# Mutating a minibinder against glutaredoxin

The target was glutaredoxin from Ignavibacteria bacterium.

Target sequence: MSKEIILYTTASCGNCKIAKMILDQYNLPYIEKRVDENEEIASEFEQVTNGQKYVPTIVVNNNVYVNIKPHELLELAKILKSK

Starting binder sequence: SSSSSAQEVMVEAAGRFLRFLRRPRYTREEVRELAREAIDEVRERVRDPEEVSWFAAFIRKAAKDAIEKVEEAERS

This is the structural model for those sequences.
Amino acid sequence: MSKEIILYTTASCGNCKIAKMILDQYNLPYIEKRVDENEEIASEFEQVTNGQKYVPTIVVNNNVYVNIKPHELLELAKILKSK
Amino acid sequence: SSSSSAQEVMVEAAGRFLRFLRRPRYTREEVRELAREAIDEVRERVRDPEEVSWFAAFIRKAAKDAIEKVEEAERS
């Protein structure tokens, strides 16, 4: 079953770059949404995060992980890969 | 802004380590050595102790996972 991963990022975000490296390492496809380049995405991001607006944010399996840290993403990736 | 150069150091160190883990084979000792090198580089060049702590936790967790895979392969 497909696990659609949405990753909200900005261009100047180090943890976002690391998040992409982690998802690539685990061969987990994702849709990147650049909140700093698109007003519609920025509005969506504000709604999704209830105004918290920290990056990186991951949305998967109807769960929202705002400001996910690299070690937290590693644990999430392991869970997603094992299902 | 607390350090675009700290971000770049961490991204480069993470990239080197994770690229190494894409190899089809490696030893536990290689993983431990490269993890130490990545953490040491960040510890030496990044001032914010919270950022160093988060980076170290990330590298250690990735290294532990890689070592577990090597050990599982040895048992097969």

All structures and binding effects here were computed, and none was tested experimentally.

## Helix 1 and the hydrophobic patch

The first candidate changed binder Val11 to Asp in helix 1, where valine lay against the target's Gly14 and Lys17. The mutation likely disfavored complex formation. No reliable binding pose emerged, perhaps because burying a carboxylate cost more than the nearby lysine could repay. The starting sequence remained the working design.

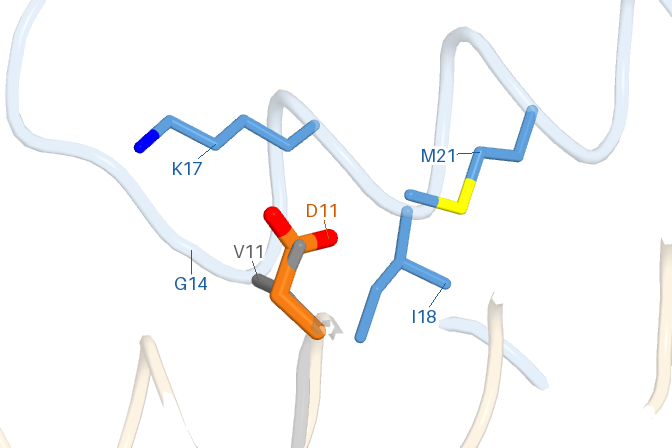
Val11 to Asp, overlaid on the earlier pose, with the old side chain gray, the new one orange, and target Gly14, Lys17, Ile18 and Met21 blue. Dashes in these pictures mark polar contacts in a single prediction; the text follows the consensus of the predictions, so the two can differ.

The next candidate combined Met10 to Ile, Leu18 to Tyr, Phe58 to Lys and Asp65 to Arg. In helix 1, Met10 had grazed target Ile18 and Leu18 had rested on target Met21. In helix 3, Phe58 had nestled among target Ile18, Ile22, Pro70, His71 and Leu74, while Asp65 had hydrogen-bonded to target Tyr26 and formed a salt bridge with Lys78. Predicted affinity turned out much lower. The binder could not be placed reliably. A charge in Phe58's largely hydrophobic site was a plausible cause, though not an isolated one.

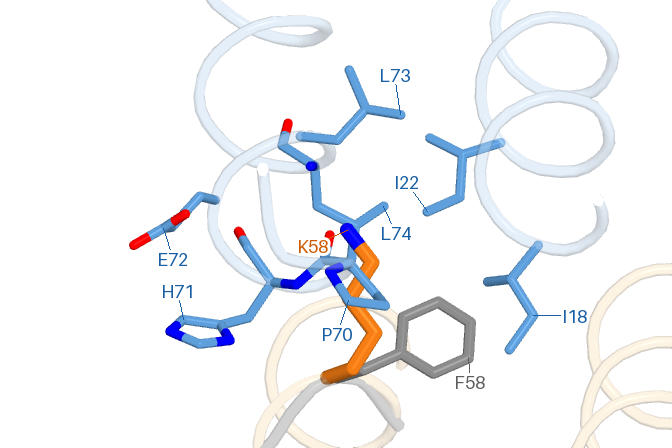
Phe58 to Lys, overlaid on the earlier pose, near target Ile18, Ile22, Pro70, His71 and Leu74.

With Val11 to Thr, again beside target Gly14 and Lys17, the design ended up a weaker predicted binder. Its pose was uncertain. Threonine has nearly valine's shape but trades a methyl for a hydroxyl, so the position appeared to need a nonpolar surface.

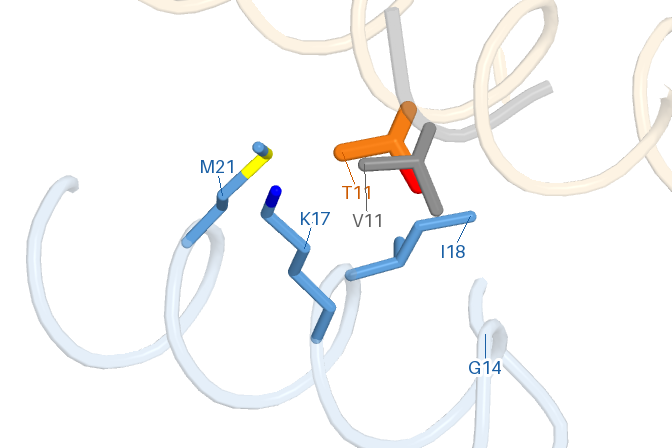
Val11 to Thr beside target Gly14, Lys17, Ile18 and Met21.

Glu8 to Gln, Ala14 to Glu, Gly15 to Leu and Lys61 to Met came together. Glu8 had no lasting contact, Ala14 sat against target Ile18, and Gly15 brushed target Met21. Lys61 lay along target Leu74 and formed a salt bridge with Glu75. The set likely disfavored complex formation strongly. No dependable pose remained; crowding at the two small residues or loss of the charge pair could have contributed.

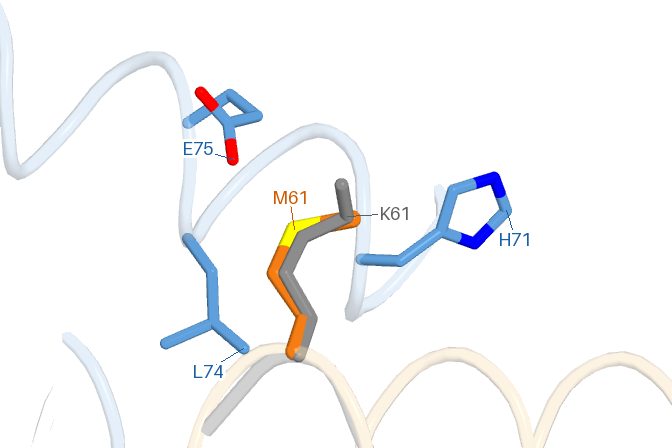
Lys61 to Met, overlaid on the earlier pose, near target His71, Leu74 and Glu75.

## Helix 3 and the target's basic residues

Asp65 to Pro replaced the binder's partner for target Tyr26 and Lys78. Computed affinity turned out far lower, with no clear pose. Proline lacks the backbone NH that a helix uses for hydrogen bonding, so it probably distorted helix 3.

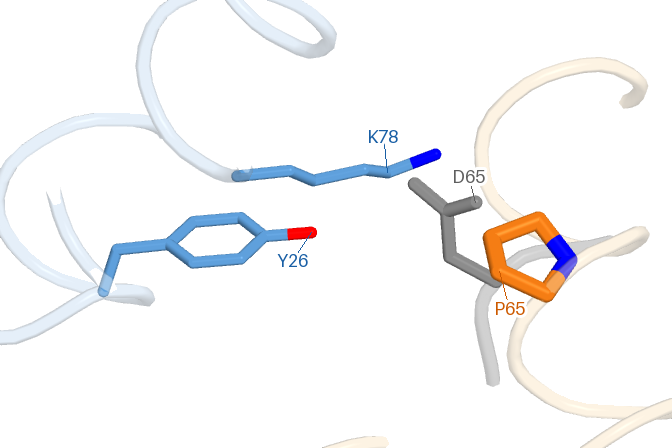
Asp65 to Pro near target Tyr26 and Lys78.

Another candidate carried Arg28 to Lys and Glu37 to Arg, both in helix 2 without steady target contacts, and Ala57 to Glu, where alanine touched target His71. It ended up a much stronger predicted binder and became the working design. Glu57 still leaned on His71, and the helix 2 residues gained no partners, so the contacts did not explain the improvement.

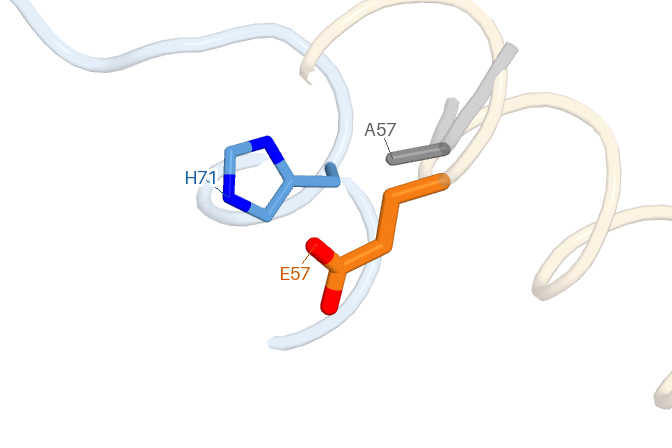
Ala57 to Glu beside target His71.

Next came Ala38 to Val and Glu44 to Arg, also off the interface in helix 2, with Trp54 to Asp and Glu57 to Ser. Trp54 had lain against target Lys69 and His71, and Glu57 against His71. These mutations likely favored complex formation, and all were carried forward. Asp54 formed a salt bridge with Lys69, while Ser57 kept the histidine contact. Pairing with the lysine may have helped, but no single mutation could be credited.

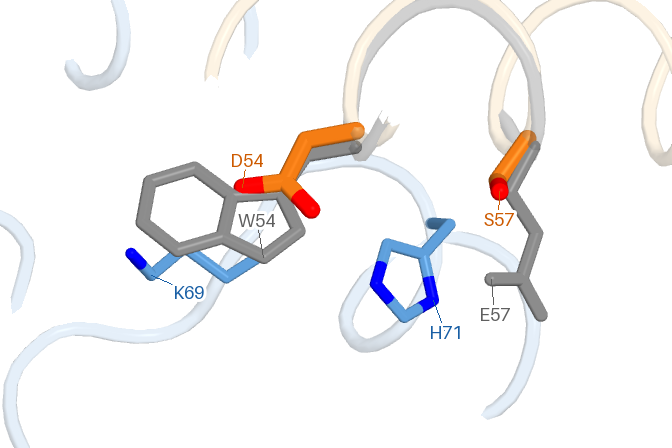
Trp54 to Asp and Glu57 to Ser beside target Lys69 and His71.

## The center and rim of the interface

Gly15 to Met, Arg22 to Leu and Ser57 to Asn followed. Gly15 had skimmed target Met21, Arg22 had just reached target Asp24 and Gln25, and Ser57 had rested on target His71. Modeled affinity turned out much lower. No pose was trustworthy, but both candidates that enlarged Gly15 had fared badly, hinting at limited room there.

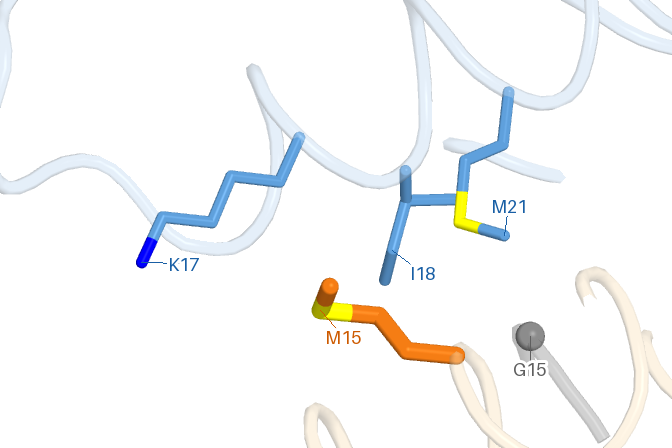
Gly15 to Met near target Lys17, Ile18 and Met21.

The following candidate made Arg22 to Met, Phe58 to Asn and Lys61 to Asp. Arg22 had skirted the rim, Phe58 had covered the hydrophobic patch, and Lys61 had touched target His71 while pairing with Glu75. The design ended up a far weaker predicted binder, without a settled pose. Asparagine probably covered the patch poorly, and Asp61 may have repelled Glu75.

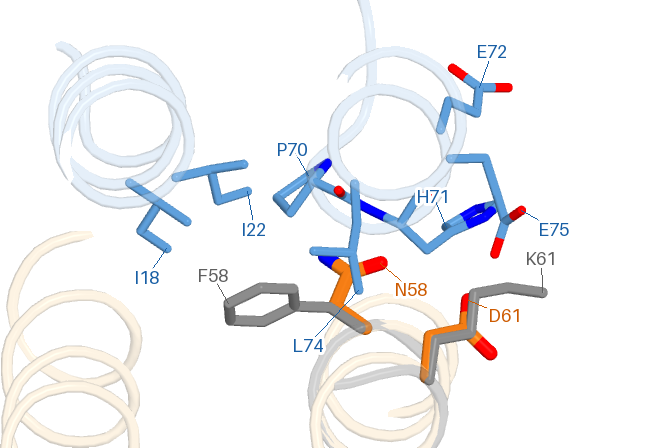
Phe58 to Asn and Lys61 to Asp, overlaid on the earlier pose, near target Ile18, Ile22, His71, Leu74 and Glu75.

Ala14 to Ser, Leu21 to Phe, Asp54 to Ala and Asp65 to Asn altered residues that met, respectively, target Ile18, Gln25 (faintly), Lys69, and both Tyr26 and Lys78. Together they likely disfavored complex formation strongly. Ser14 and Phe21 kept similar contacts, but Ala54 lost its partner, Asn65 only grazed Tyr26 and Lys78, and binder Ser57 came away from target His71. Giving up the salt bridges without gaining any packing may have loosened helix 3.

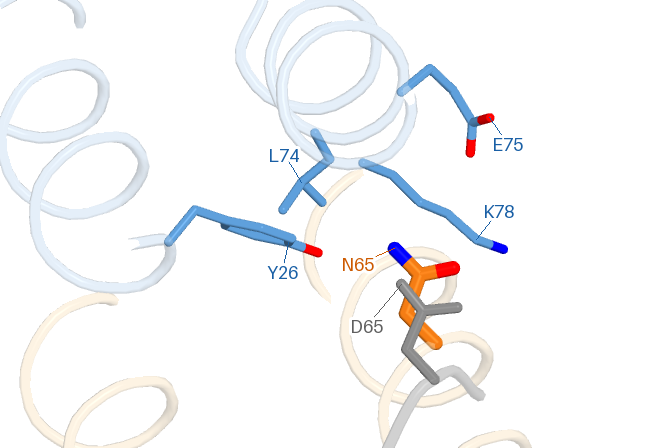
Asp65 to Asn near target Tyr26, Leu74, Glu75 and Lys78.

Arg22 to Thr, Ser57 to Tyr, Phe58 to Val and Lys61 to His changed the binder's contacts with the target's rim, His71, hydrophobic patch and Glu75, respectively. Expected affinity turned out far lower. The pose was unresolved. Valine may have underfilled the patch, and a mostly neutral histidine would have been a poor substitute in a salt bridge.

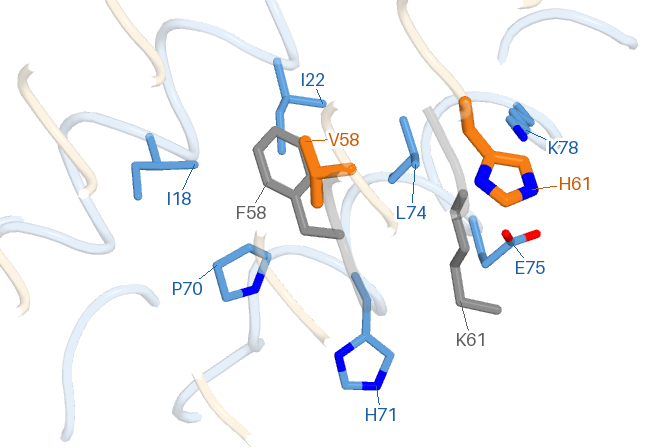
Phe58 to Val and Lys61 to His near target Ile18, Ile22, His71, Leu74 and Glu75.

Leu21 to Trp and Arg22 to Phe, both at glancing contacts with target Gln25, were joined by Phe58 to Leu on the hydrophobic patch. This candidate ended up a much weaker predicted binder, with no convincing placement. Hydrophobicity without the ring may have been insufficient at position 58, although the bulky rim substitutions could also have been responsible.

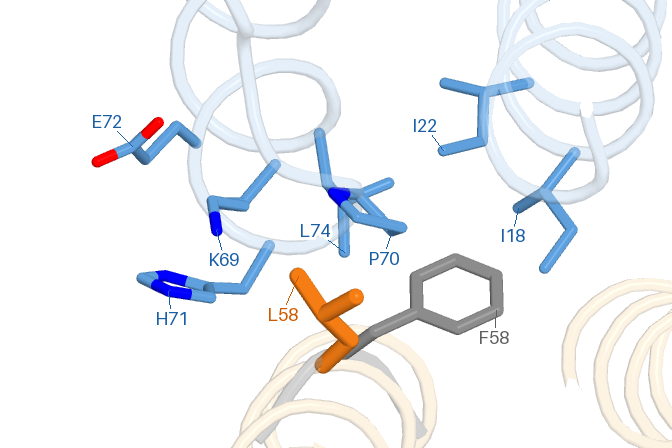
Phe58 to Leu, overlaid on the earlier pose, near target Ile18, Ile22, Pro70, His71 and Leu74.

## Binder position 65 and the periphery

Asp65 to Tyr, made alone, replaced the residue that hydrogen-bonded to target Tyr26 and paired with Lys78. The mutation likely favored complex formation and entered the working design. Tyr65 gave up those polar bonds and lay against target Leu74 and Lys78. Binder Lys61 also gained packing with Leu74, and binder Arg22 with target Gln25. An aromatic ring against the leucine and the lysine's aliphatic stem apparently outweighed the lost bonds.

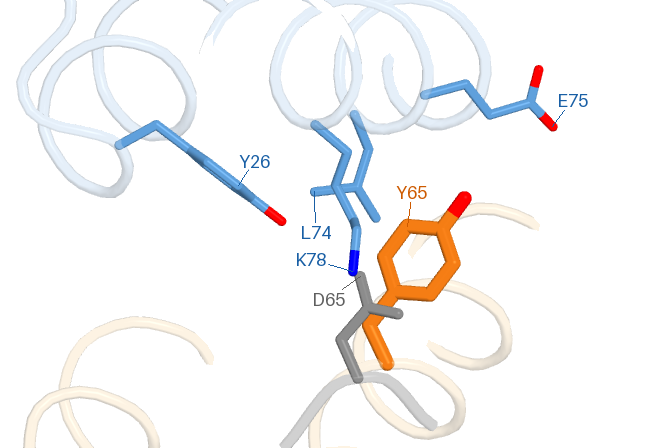
Asp65 to Tyr near target Tyr26, Leu74, Glu75 and Lys78.

The next candidate held Gln7 to Ile, Leu21 to Gln, Ala62 to Leu and Tyr65 to Phe. Gln7 had hydrogen-bonded to the backbone of target Gly14, Leu21 and Ala62 had brushed target Gln25 and Leu74, respectively, and Tyr65 had covered Leu74 and Lys78. Predicted affinity turned out much lower, and no reliable pose was found. Isoleucine could not have kept the hydrogen bond, and Leu62 may have crowded the interface, but the effects were not separable.

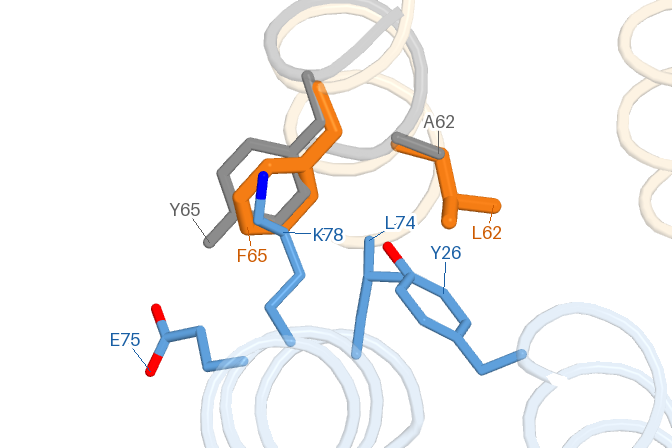
Tyr65 to Phe and Ala62 to Leu, overlaid on the earlier pose, near target Tyr26, Leu74 and Lys78.

With Arg47 to Pro, in a binder loop lacking steady target contact, the candidate was predicted to bind about like the working design and was not kept. Pro47 made no contact either, and the loop presumably tolerated proline better than a helix would. Binder Arg22 lost its packing with target Gln25, suggesting that this contact mattered little.

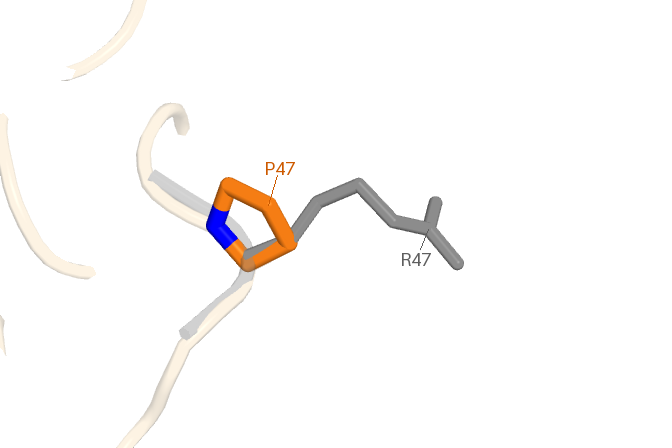
Arg47 to Pro, with no target residue close enough to draw.

Ala66 to Gly, at a helix 3 position with no regular target partner, likely left complex formation essentially unaffected. Gly66 also stayed clear of the target, so the methyl group seemed dispensable. The working design kept alanine.

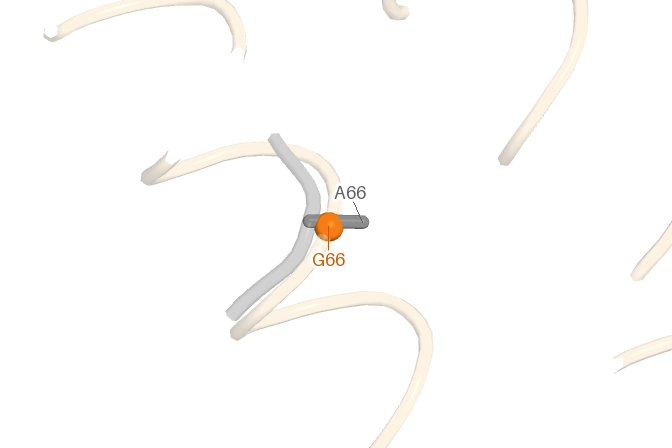
Ala66 to Gly, with no target residue near enough to show.

## The contact faces of helices 1 and 3

Asp54 to Trp and Tyr65 to Asp restored starting residues alongside Lys61 to Leu. By then Asp54 only grazed target Lys69, while Tyr65 lay on target Leu74 and Lys78. Lys61 ran along target His71 and Leu74 and paired with Glu75. Computed affinity turned out far lower. Trp54 rested on Lys69 and Asp65 regained its salt bridge, but Leu61 touched His71 and Glu75 without a charge pair, and binder Ala14 left target Ile18. Neither Leu61 nor Asp65 packed against Leu74, which may have compounded the loss of the Glu75 salt bridge.

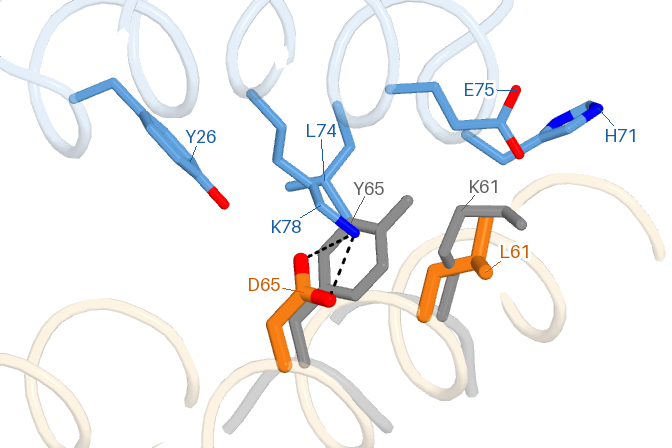
Lys61 to Leu and Tyr65 to Asp near target His71, Leu74, Glu75 and Lys78.

Met10 to Tyr and Leu21 to Ser, at light contacts with target Ile18 and Gln25, accompanied Phe58 to Val on the hydrophobic patch and Tyr65 to Trp over target Leu74 and Lys78. The candidate ended up a much weaker predicted binder. As with every other set that replaced Phe58, its pose was uncertain, again pointing to that ring without isolating it.

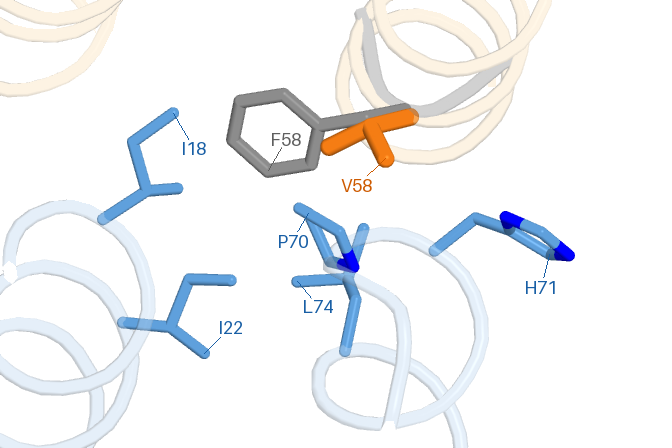
Phe58 to Val, overlaid on the earlier pose, near target Ile18, Ile22, Pro70, His71 and Leu74.

Met10 to Leu, Leu18 to Ile and Arg22 to Lys changed residues that had, respectively, grazed target Ile18, leaned on Met21 and rested against Gln25. They likely disfavored complex formation and were not kept. Binder Leu10 and Ile18 retained their predecessors' contacts, while Lys22 barely reached Gln25. Since that packing had been lost before without evident cost, the contacts did not clearly explain the decline.

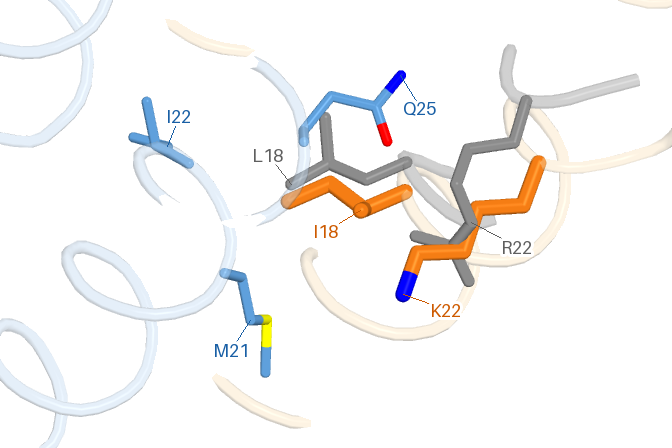
Leu18 to Ile and Arg22 to Lys near target Met21, Ile22 and Gln25.

## The whole interface

The best design was the one produced by Asp65 to Tyr, and it was predicted to bind far better than the start. Relative to the starting sequence, it also carried Arg28 to Lys, Glu37 to Arg, Ala38 to Val, Glu44 to Arg, Trp54 to Asp and Ala57 to Ser.

Final binder sequence: SSSSSAQEVMVEAAGRFLRFLRRPRYTKEEVRELARRVIDEVRRRVRDPEEVSDFASFIRKAAKYAIEKVEEAERS

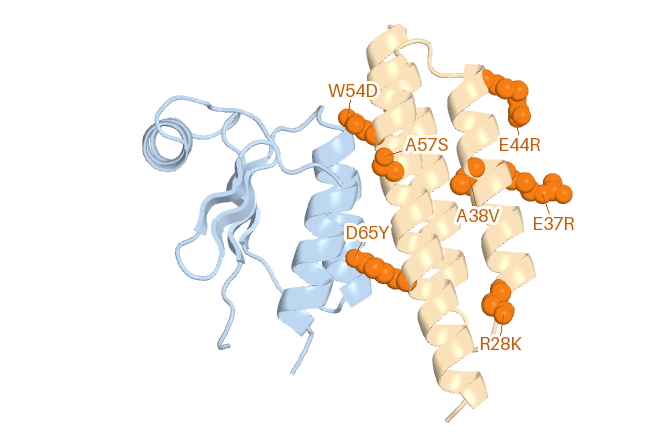
The final complex, with the target pale blue, the binder pale orange and side chains that differ from the start as orange spheres.

The predictions favored a binder whose helix 3 placed Phe58 on the patch formed by target Ile18, Ile22, Pro70, His71 and Leu74, with a long, positive Lys61 reaching target Glu75. Support for both came from their contacts and from combined mutations. At position 65, a single mutation showed that tyrosine against target Leu74 and Lys78 was preferred to a salt-bridging aspartate. Ser57 suited target His71, and Asp54 was acceptable near target Lys69, although its salt bridge did not persist.

On helix 1, the predictions favored a nonpolar Val11 against target Gly14, Lys17 and Ile18. With less direct evidence, they also favored Gln7 for its hydrogen bond to the target backbone, small residues at positions 14 and 15, and leucine at 18 against target Met21. They argued against polar residues at 11 and proline at 65 and, more tentatively, against replacing the ring at 58, removing the positive charge at 61 or adding bulk at 15.